The starting design is a 92-residue minibinder that lays its first helix and a four-stranded sheet against a serine hydrolase.

Target sequence: MKQTIAMKQAAFEELMREHGFQYLGATTYDGSFIYQRTWHRTGEVAFYGPMESTYKIMAHISYGVPIIQLFEDGRALGTRDYSSPKRAINAIREILRCAGYEL

Starting binder sequence: MSLRERKSEMFGSVFFDVEVNGEIVTGEVVVFEEDGNWHVQYYILKGELILKRDPYKLKTKEEAIETAREILKKFNAEEKLEEVLKVVEKQQ

This is the structural model for those sequences.
Amino acid sequence: MKQTIAMKQAAFEELMREHGFQYLGATTYDGSFIYQRTWHRTGEVAFYGPMESTYKIMAHISYGVPIIQLFEDGRALGTRDYSSPKRAINAIREILRCAGYEL
Amino acid sequence: MSLRERKSEMFGSVFFDVEVNGEIVTGEVVVFEEDGNWHVQYYILKGELILKRDPYKLKTKEEAIETAREILKKFNAEEKLEEVLKVVEKQQ
Repeated sequence: MKQTIAMKQAAFEELMREHGFQYLGATTYDGSFIYQRTWHRTGEVAFYGPMESTYKIMAHISYGVPIIQLFEDGRALGTRDYSSPKRAINAIREILRCAGYEL
Repeated sequence: MSLRERKSEMFGSVFFDVEVNGEIVTGEVVVFEEDGNWHVQYYILKGELILKRDPYKLKTKEEAIETAREILKKFNAEEKLEEVLKVVEKQQ
């Protein structure tokens, strides 16, 4: 059974709140809600000392399609469309966990 | 391999430069398999702003590689095809 655009948007917004994302505002082009979560992680370096990194996820849903962007120290690591809000969160959680971080 | 390169491979993204009205912005192409289908998505980005995105759903790996090649050619970035091939092979 397929969700409507409104149902997908509501599910997406609930998942964002559940996973600690902060609402930033709406886009000007379609009014979609923009969410962000940022975290800091000391990374391991091969030669010397830990390296501190700042990670940010930005998320919104456009015409029923969740879109997730991941950044490391302001640089884009990846952007992906997802088929559902649930898939978006699960995929990003797994990617971040494999990179040594938790959502 | 650097930590950043390893993390980029985990996301399956390949980045290239795009010129828009005399300004260099970022192109991104993503290729992955999900539920027996191959997906190709590309984005034109200015910082955190998505200027354009187009998704493609394809049946085969070969169709996905060809679609990615056409995207890269459109943006004069065909030299990045080797990176796409590496990403695709790591998903098999």

The binder's helix lies by target Tyr55, Leu70, Ile95 and Cys98, while its sheet meets the target stretch from Ala76 to Asp81. Salt bridges reach target Lys56, Glu72, Asp81 and Arg87. All structures and binding outcomes here are computational predictions, not measurements, so experiments might tell a different story. Mutations are always in the binder, and each mutant is compared with the parent, the best design so far.

Problem: Binder Lys7 hydrogen-bonds to target Tyr55 and pairs with Glu72, while Leu45 grazes target Gln69 and Thr79. What does K7L/L45I do?

Solution: The modelled interface improves greatly, and this mutant becomes the parent. Leu7 nestles among target Tyr55, Leu70, Leu77, Ile95 and Cys98, whereas Ile45 remains marginal. This largely nonpolar patch probably prefers a hydrocarbon side chain to a charged one, although the mutations come together.

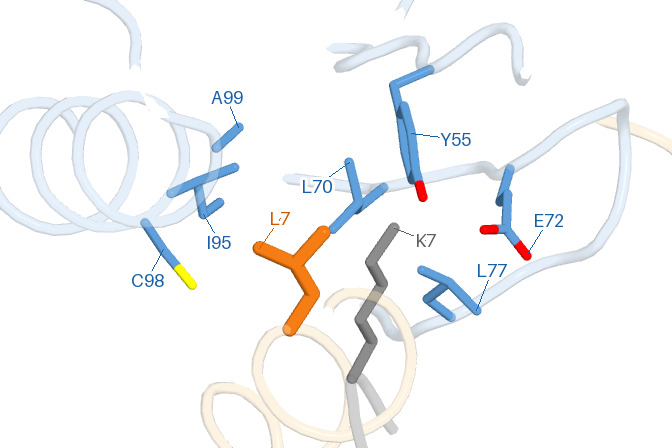
K7L, with the old side chain gray, the new one orange, and target residues including Tyr55, Leu70 and Ile95 blue. The close-ups each come from a single predicted structure, whose polar contacts are dashed; the discussion ignores those that don't recur across predictions.

Problem: Binder Ser8 just brushes target Leu77, and Lys61 has no lasting contact. How does S8A/K61R compare?

Solution: It scores level with the parent, which stays. Ala8 is equally peripheral and Arg61 remains off the interface.

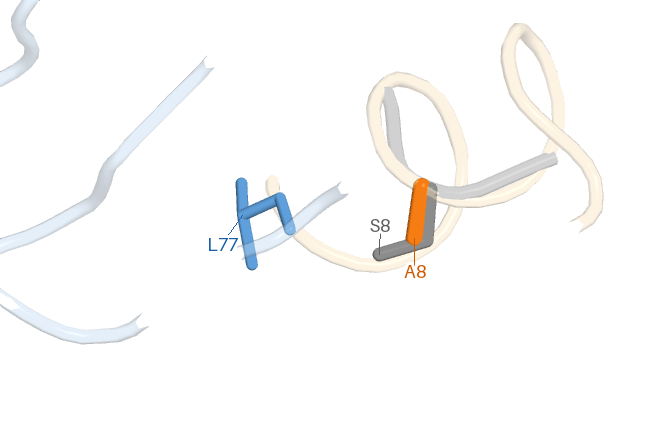
S8A beside target Leu77.

Problem: Binder Ile50 rests on target Gln69, and Arg53 lies against Ile67 and forms a salt bridge with Asp81. What follows from I50W/R53S?

Solution: Predicted binding is about the same, and the parent is kept. Trp50 only skims target Tyr29, and Ser53 loses contact. Binder Lys52 now reaches target Ile67 and Gln41 trades a hydrogen bond to the Asp81 backbone for one to its side chain, which may compensate.

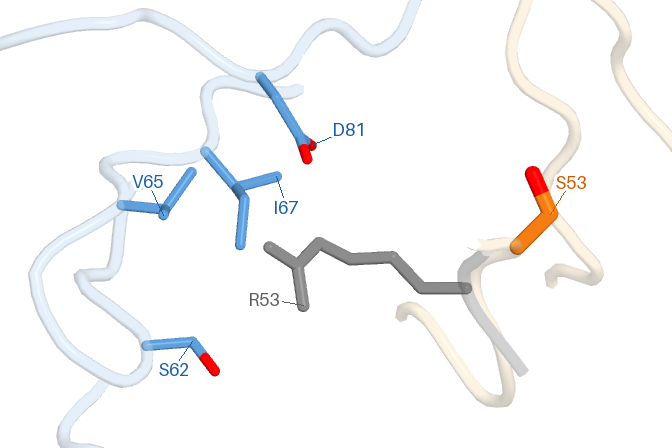
R53S with target Ser62, Val65, Ile67 and Asp81.

Problem: Binder Phe15 covers target Ala76 and Leu77. Glu28 lies along target Gly78 and Thr79, hydrogen-bonding to the threonine's backbone and side chain. How does F15Y/E28R fare?

Solution: It scores far below the parent and is dropped. Tyr15 trades its nonpolar contacts for a hydrogen bond to the target's Leu77 backbone, and Arg28 keeps only the side-chain bond to Thr79. Arginine's side chain cannot accept a hydrogen bond from a backbone amide as glutamate's can, but either mutation could be responsible.

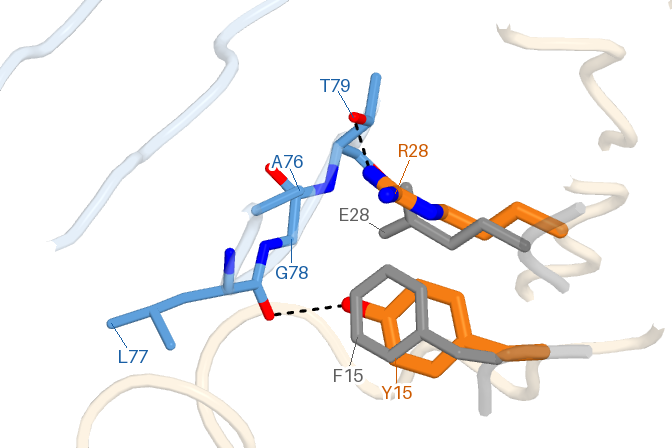
F15Y and E28R along target Ala76 to Thr79.

Problem: Binder Ile45 lightly touches target Gln69 and Thr79, and Val87 has no steady partner. What is the effect of I45L/V87I?

Solution: The modelled interface holds steady, so the parent stands. Leu45 grazes the same target residues plus Ala76, and Ile87 makes no lasting contact. Since restoring leucine costs little, the earlier gain probably comes from Leu7.

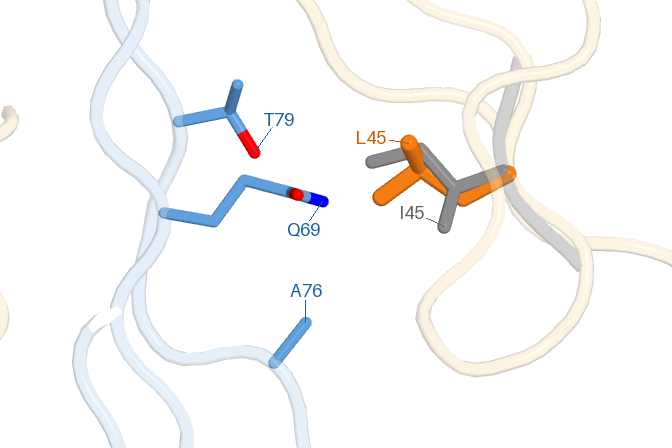
I45L near target Gln69, Ala76 and Thr79.

Problem: Binder Asp35 pairs with target Arg87, and Arg53 with Asp81 beside Ile67. What happens with D35E/R53F?

Solution: The mutant is predicted to impair binding severely and is set aside. Glu35 keeps the salt bridge, while Phe53 finds no stable contact. Losing Arg53 is unlikely to be the whole explanation, since the mutant with serine there holds level. The bulky ring or the longer acid may fit poorly, but the contacts do not settle it.

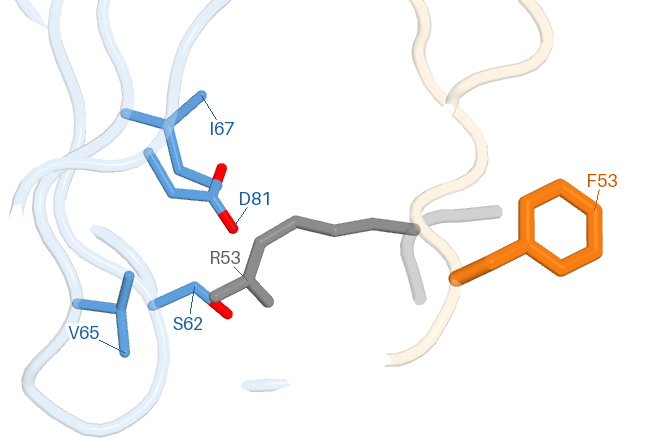
R53F with target Ser62, Val65, Ile67 and Asp81.

Problem: Binder Gly12 sits in a loop without steady target contact, and Ile45 skims target Gln69 and Thr79. Where does G12N/I45L land?

Solution: It lands alongside the parent, which is retained. Asn12 gains no partner and Leu45 again touches only lightly, so both changes appear tolerated.

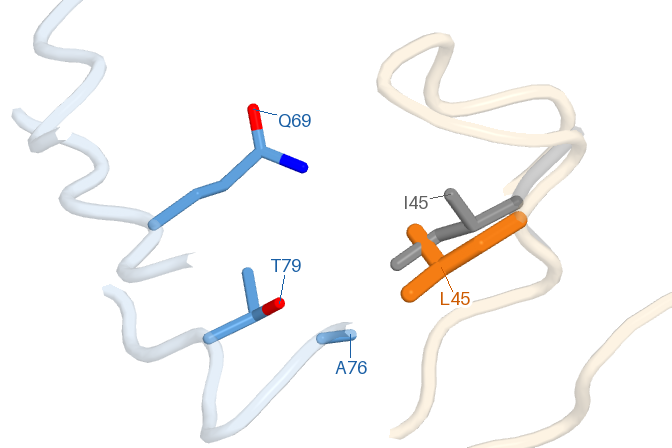
I45L with target Gln69, Ala76 and Thr79.

Problem: Binder Phe15 contacts target Ala76 and Leu77. Tyr43 lies over target Thr79 and Arg80 and hydrogen-bonds to both the backbone and the side chain of Asp81. What comes of F15D/Y43K?

Solution: The modelled interface deteriorates sharply, and the mutant is discarded. Asp15 leaves the target, while Lys43 keeps Thr79 and forms a salt bridge with Asp81. The new charge pair seems a poor exchange for the aromatic packing and hydrogen bonds lost.

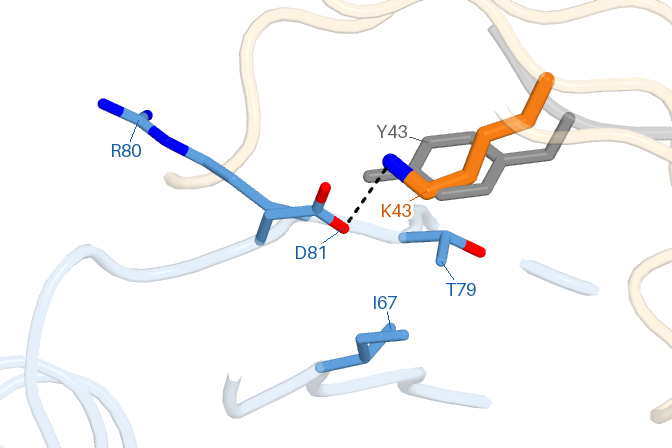
Y43K with target Ile67, Thr79, Arg80 and Asp81.

Problem: Binder Glu48 pairs with target Lys56 and lies against Met58 and Phe71, while Ile50 touches Gln69. What does E48R/I50V bring?

Solution: This mutant scores below the parent and goes no further. Arg48 retains only target Met58, and Val50 makes just glancing contacts. A positive charge near target Lys56 is a plausible cause, though the shorter valine may contribute.

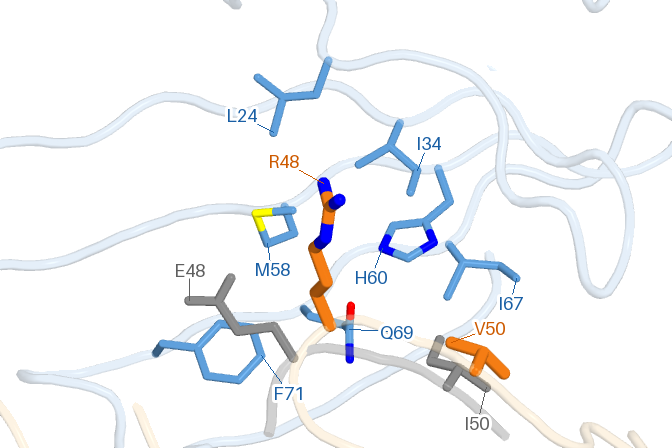
E48R and I50V with target residues including Met58, Gln69 and Phe71.

Problem: Binder Arg4 touches target Leu77 and pairs with Glu72, but sits near the like-charged Arg75. Leu49 has no steady contact. How does R4Y/L49E perform?

Solution: It is predicted to improve binding and becomes the parent. Tyr4 leans on target Arg75 and Leu77, and Glu49 hydrogen-bonds to target Thr28. Binder Ile50 and Arg53 also reach target Tyr29. Relief of charge repulsion or the added hold on the target's loop could explain the gain.

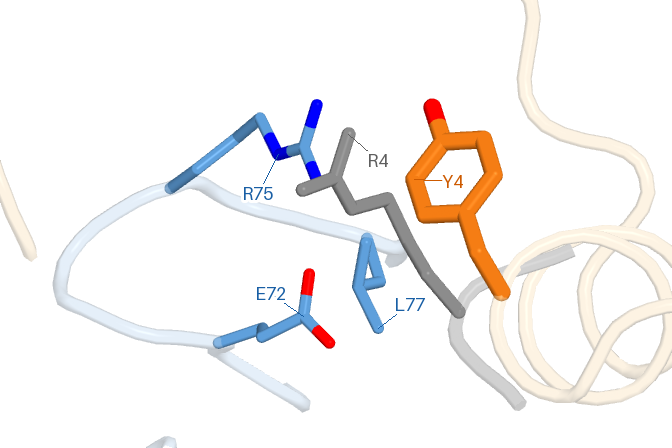
R4Y with target Glu72, Arg75 and Leu77.

Problem: Binder Leu3 touches target Arg41, Cys98 and Ala99. Phe11 sits among target Leu70, Gly78, Thr79, Arg80 and Ile95, its backbone hydrogen-bonded to Arg80. What results from L3F/F11P?

Solution: The modelled interface deteriorates, so the parent remains. Phe3 adds target Tyr55, but Pro11 keeps only Gly78 and Arg80, without the hydrogen bond. Proline probably cannot fill the ring's space and may distort the helix, consistent with binder Tyr4 losing its contacts.

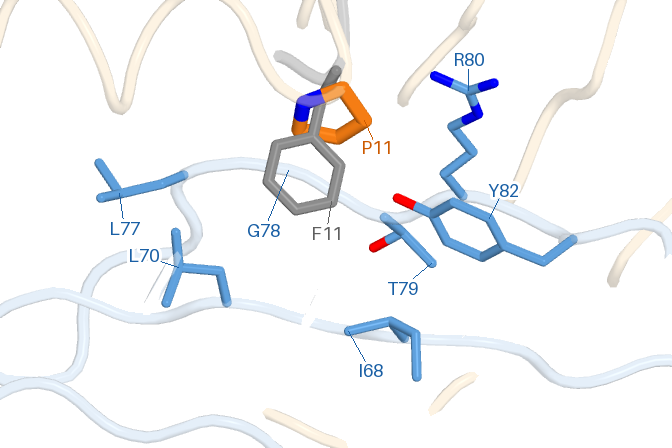
F11P with target residues including Leu70, Gly78 and Arg80.

Problem: Binder Glu48 engages target Lys56, Met58 and Phe71, with a backbone hydrogen bond to Gln69. Gln91 has no regular partner. What about E48D/Q91E?

Solution: Predicted binding hardly moves, and neither mutation is kept. Asp48 preserves the salt bridge and the other partners, suggesting that either acid serves. Glu91 pairs with target Arg80 without evident benefit.

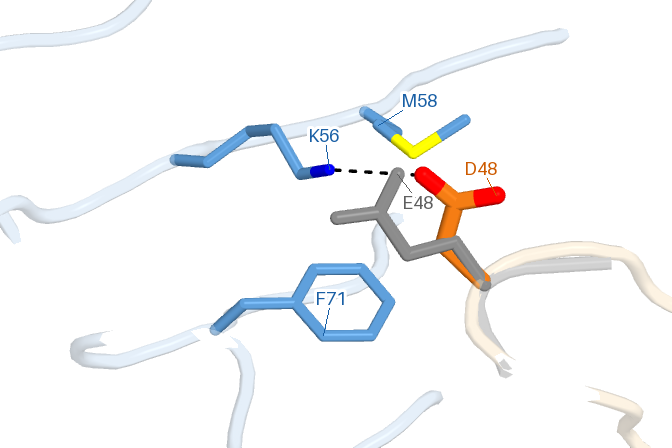
E48D with target Lys56, Met58 and Phe71.

Problem: Binder Phe32 lies against target Arg80, and Glu34 hydrogen-bonds to Ser83 and pairs with Arg87. How does F32Y/E34D turn out?

Solution: It roughly ties with the parent, which carries on. Tyr32 adds a hydrogen bond to the target's Asp81 backbone, while Asp34 loses Ser83 but keeps the salt bridge. The changes may offset each other, or both may matter little.

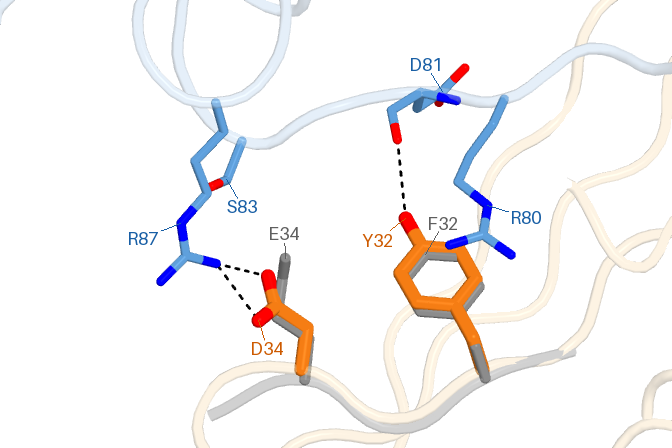
F32Y and E34D with target Arg80, Asp81, Ser83 and Arg87.

Problem: Binder Glu28 holds target Gly78 and Thr79, and Ile50 touches Tyr29 and Gln69. What does E28K/I50V do?

Solution: Predicted binding is greatly impaired, and the mutant is rejected. Lys28 loses the packing and the bond to the target's Thr79 backbone, and Val50 keeps only Tyr29. The echo of the Arg28 mutant suggests that a long basic side chain fits badly here, though Val50 also appears in another mutant that scores below its parent.

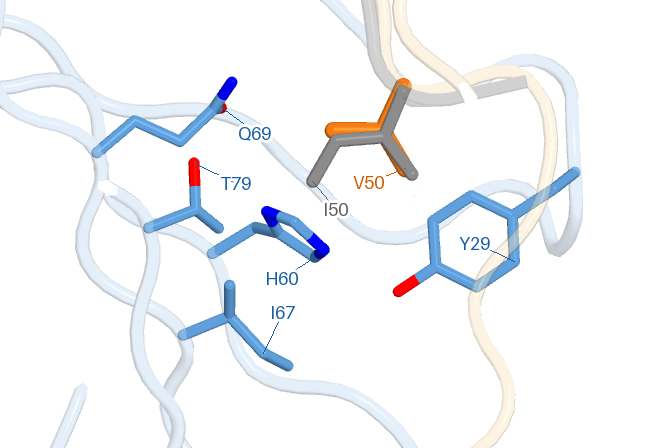
I50V with target residues including Tyr29, Gln69 and Thr79.

Problem: Binder Tyr4 rests against target Arg75 and Leu77, and Glu49 hydrogen-bonds to Thr28. How does Y4R/E49N compare?

Solution: The modelled interface is essentially unchanged, as is the choice of parent. Arg4 regains the salt bridge to target Glu72 along with the nearby charge of Arg75. Asn49 keeps the bond to target Thr28, which apparently needs no negative charge.

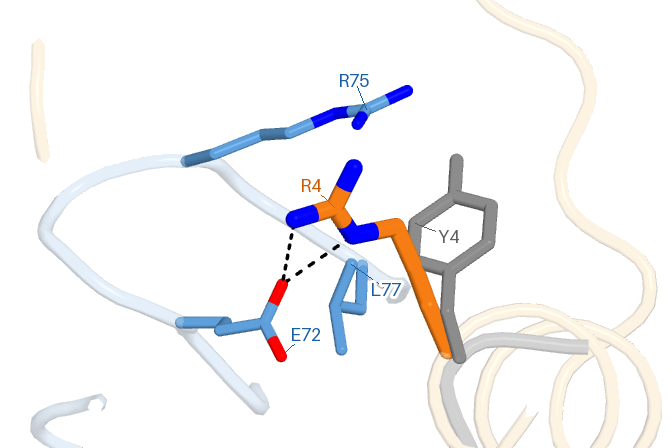
Y4R with target Glu72, Arg75 and Leu77.

Problem: Binder Tyr4 contacts target Arg75 and Leu77, while Lys57 makes no persistent contact. What is the outcome of Y4R/K57N?

Solution: The mutant scores on a par with the parent and is not adopted. Arg4 again pairs with target Glu72, and Asn57 stays off the interface. With arginine tolerated here, the gain from R4Y/L49E more likely arises at position 49.

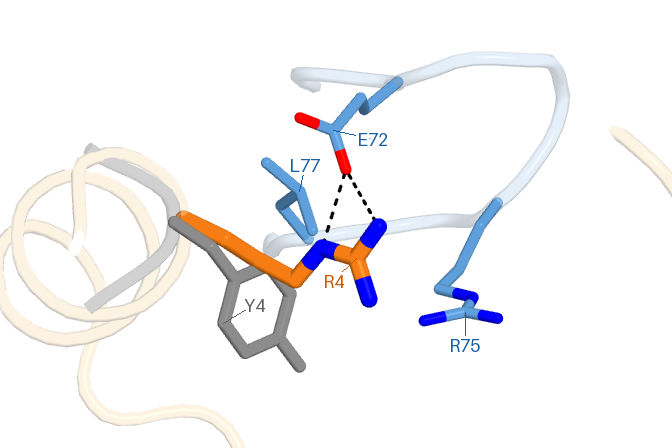
Y4R beside target Glu72, Arg75 and Leu77.

Problem: Binder Tyr43 spans target Thr79 to Asp81, and Arg53 touches Tyr29 and Ile67 while pairing with Asp81. What follows from Y43K/R53E?

Solution: The mutant scores far below the parent and is abandoned. Lys43 pairs with target Asp81 but loses Arg80 and the tyrosine's hydrogen bonds, and Glu53 puts a negative charge near that same aspartate. Repulsion probably compounds the loss of the ring.

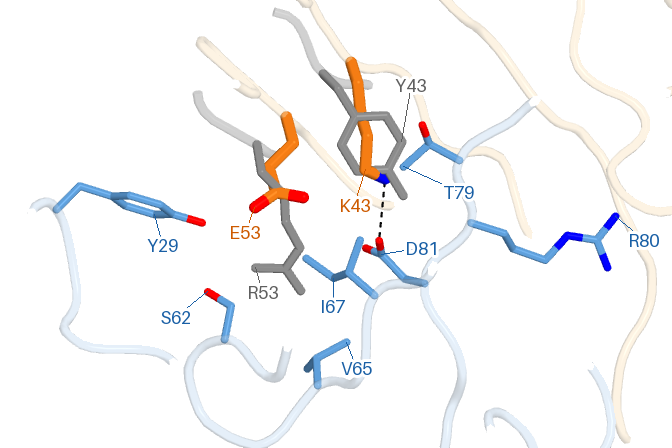
Y43K and R53E with target residues including Thr79, Arg80 and Asp81.

Problem: Binder Phe32 touches target Arg80, and Ile50 touches Tyr29 and Gln69. How does F32L/I50L fare?

Solution: Predicted binding stays about level, and the parent is retained. Leu32 still meets target Arg80, so a ring seems unnecessary there. Leu50 keeps target Tyr29 and gives up Gln69 at little apparent cost.

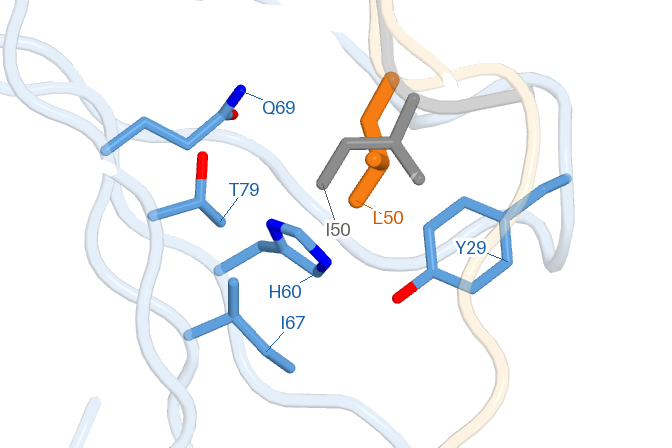
I50L with target residues including Tyr29, Ile67 and Gln69.

The best design overall carries R4Y/K7L/L45I/L49E. It scores far above the start, and its interface is predicted with confidence.

Final binder sequence: MSLYERLSEMFGSVFFDVEVNGEIVTGEVVVFEEDGNWHVQYYIIKGEEILKRDPYKLKTKEEAIETAREILKKFNAEEKLEEVLKVVEKQQ

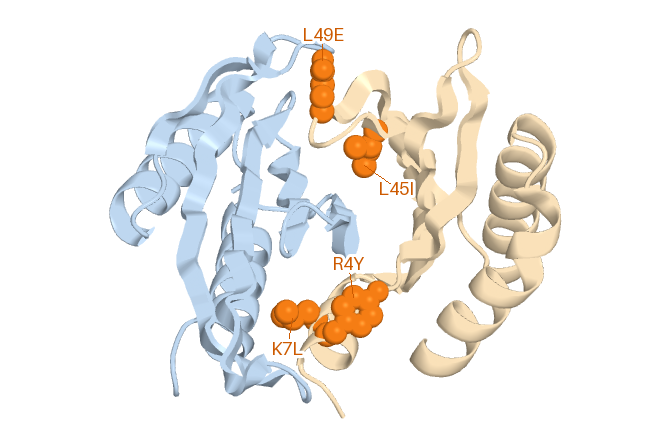
The final complex, with the target pale blue, the binder pale orange and the side chains changed from the start as orange spheres.

The predictions favor nonpolar side chains on the binder's first helix, especially Leu7 and Phe11, against the target patch around Leu70 and Ile95. In the sheet, they favor binder Phe15 over target Ala76 and Leu77, Glu28 bonded to Thr79, and Tyr43 bonded to Asp81. Toward the edges, they favor an acid at binder position 48 facing target Lys56, and a polar residue such as glutamate or asparagine at 49 facing target Thr28. Acids at binder positions 34 and 35 meet target Arg87, and keeping binder Asp35 and Arg53 is the cautious choice. Binder positions 4, 32 and 45 allow some variety.

The mutations the predictions disfavor, each seen only alongside another change, are proline at 11, tyrosine or aspartate at 15, a basic residue at 28 or 48, lysine at 43, valine at 50, and phenylalanine or glutamate at 53. In these models, an added salt bridge is no assurance of improvement, and close packing with hydrogen bonds to the target's backbone appears the better guide.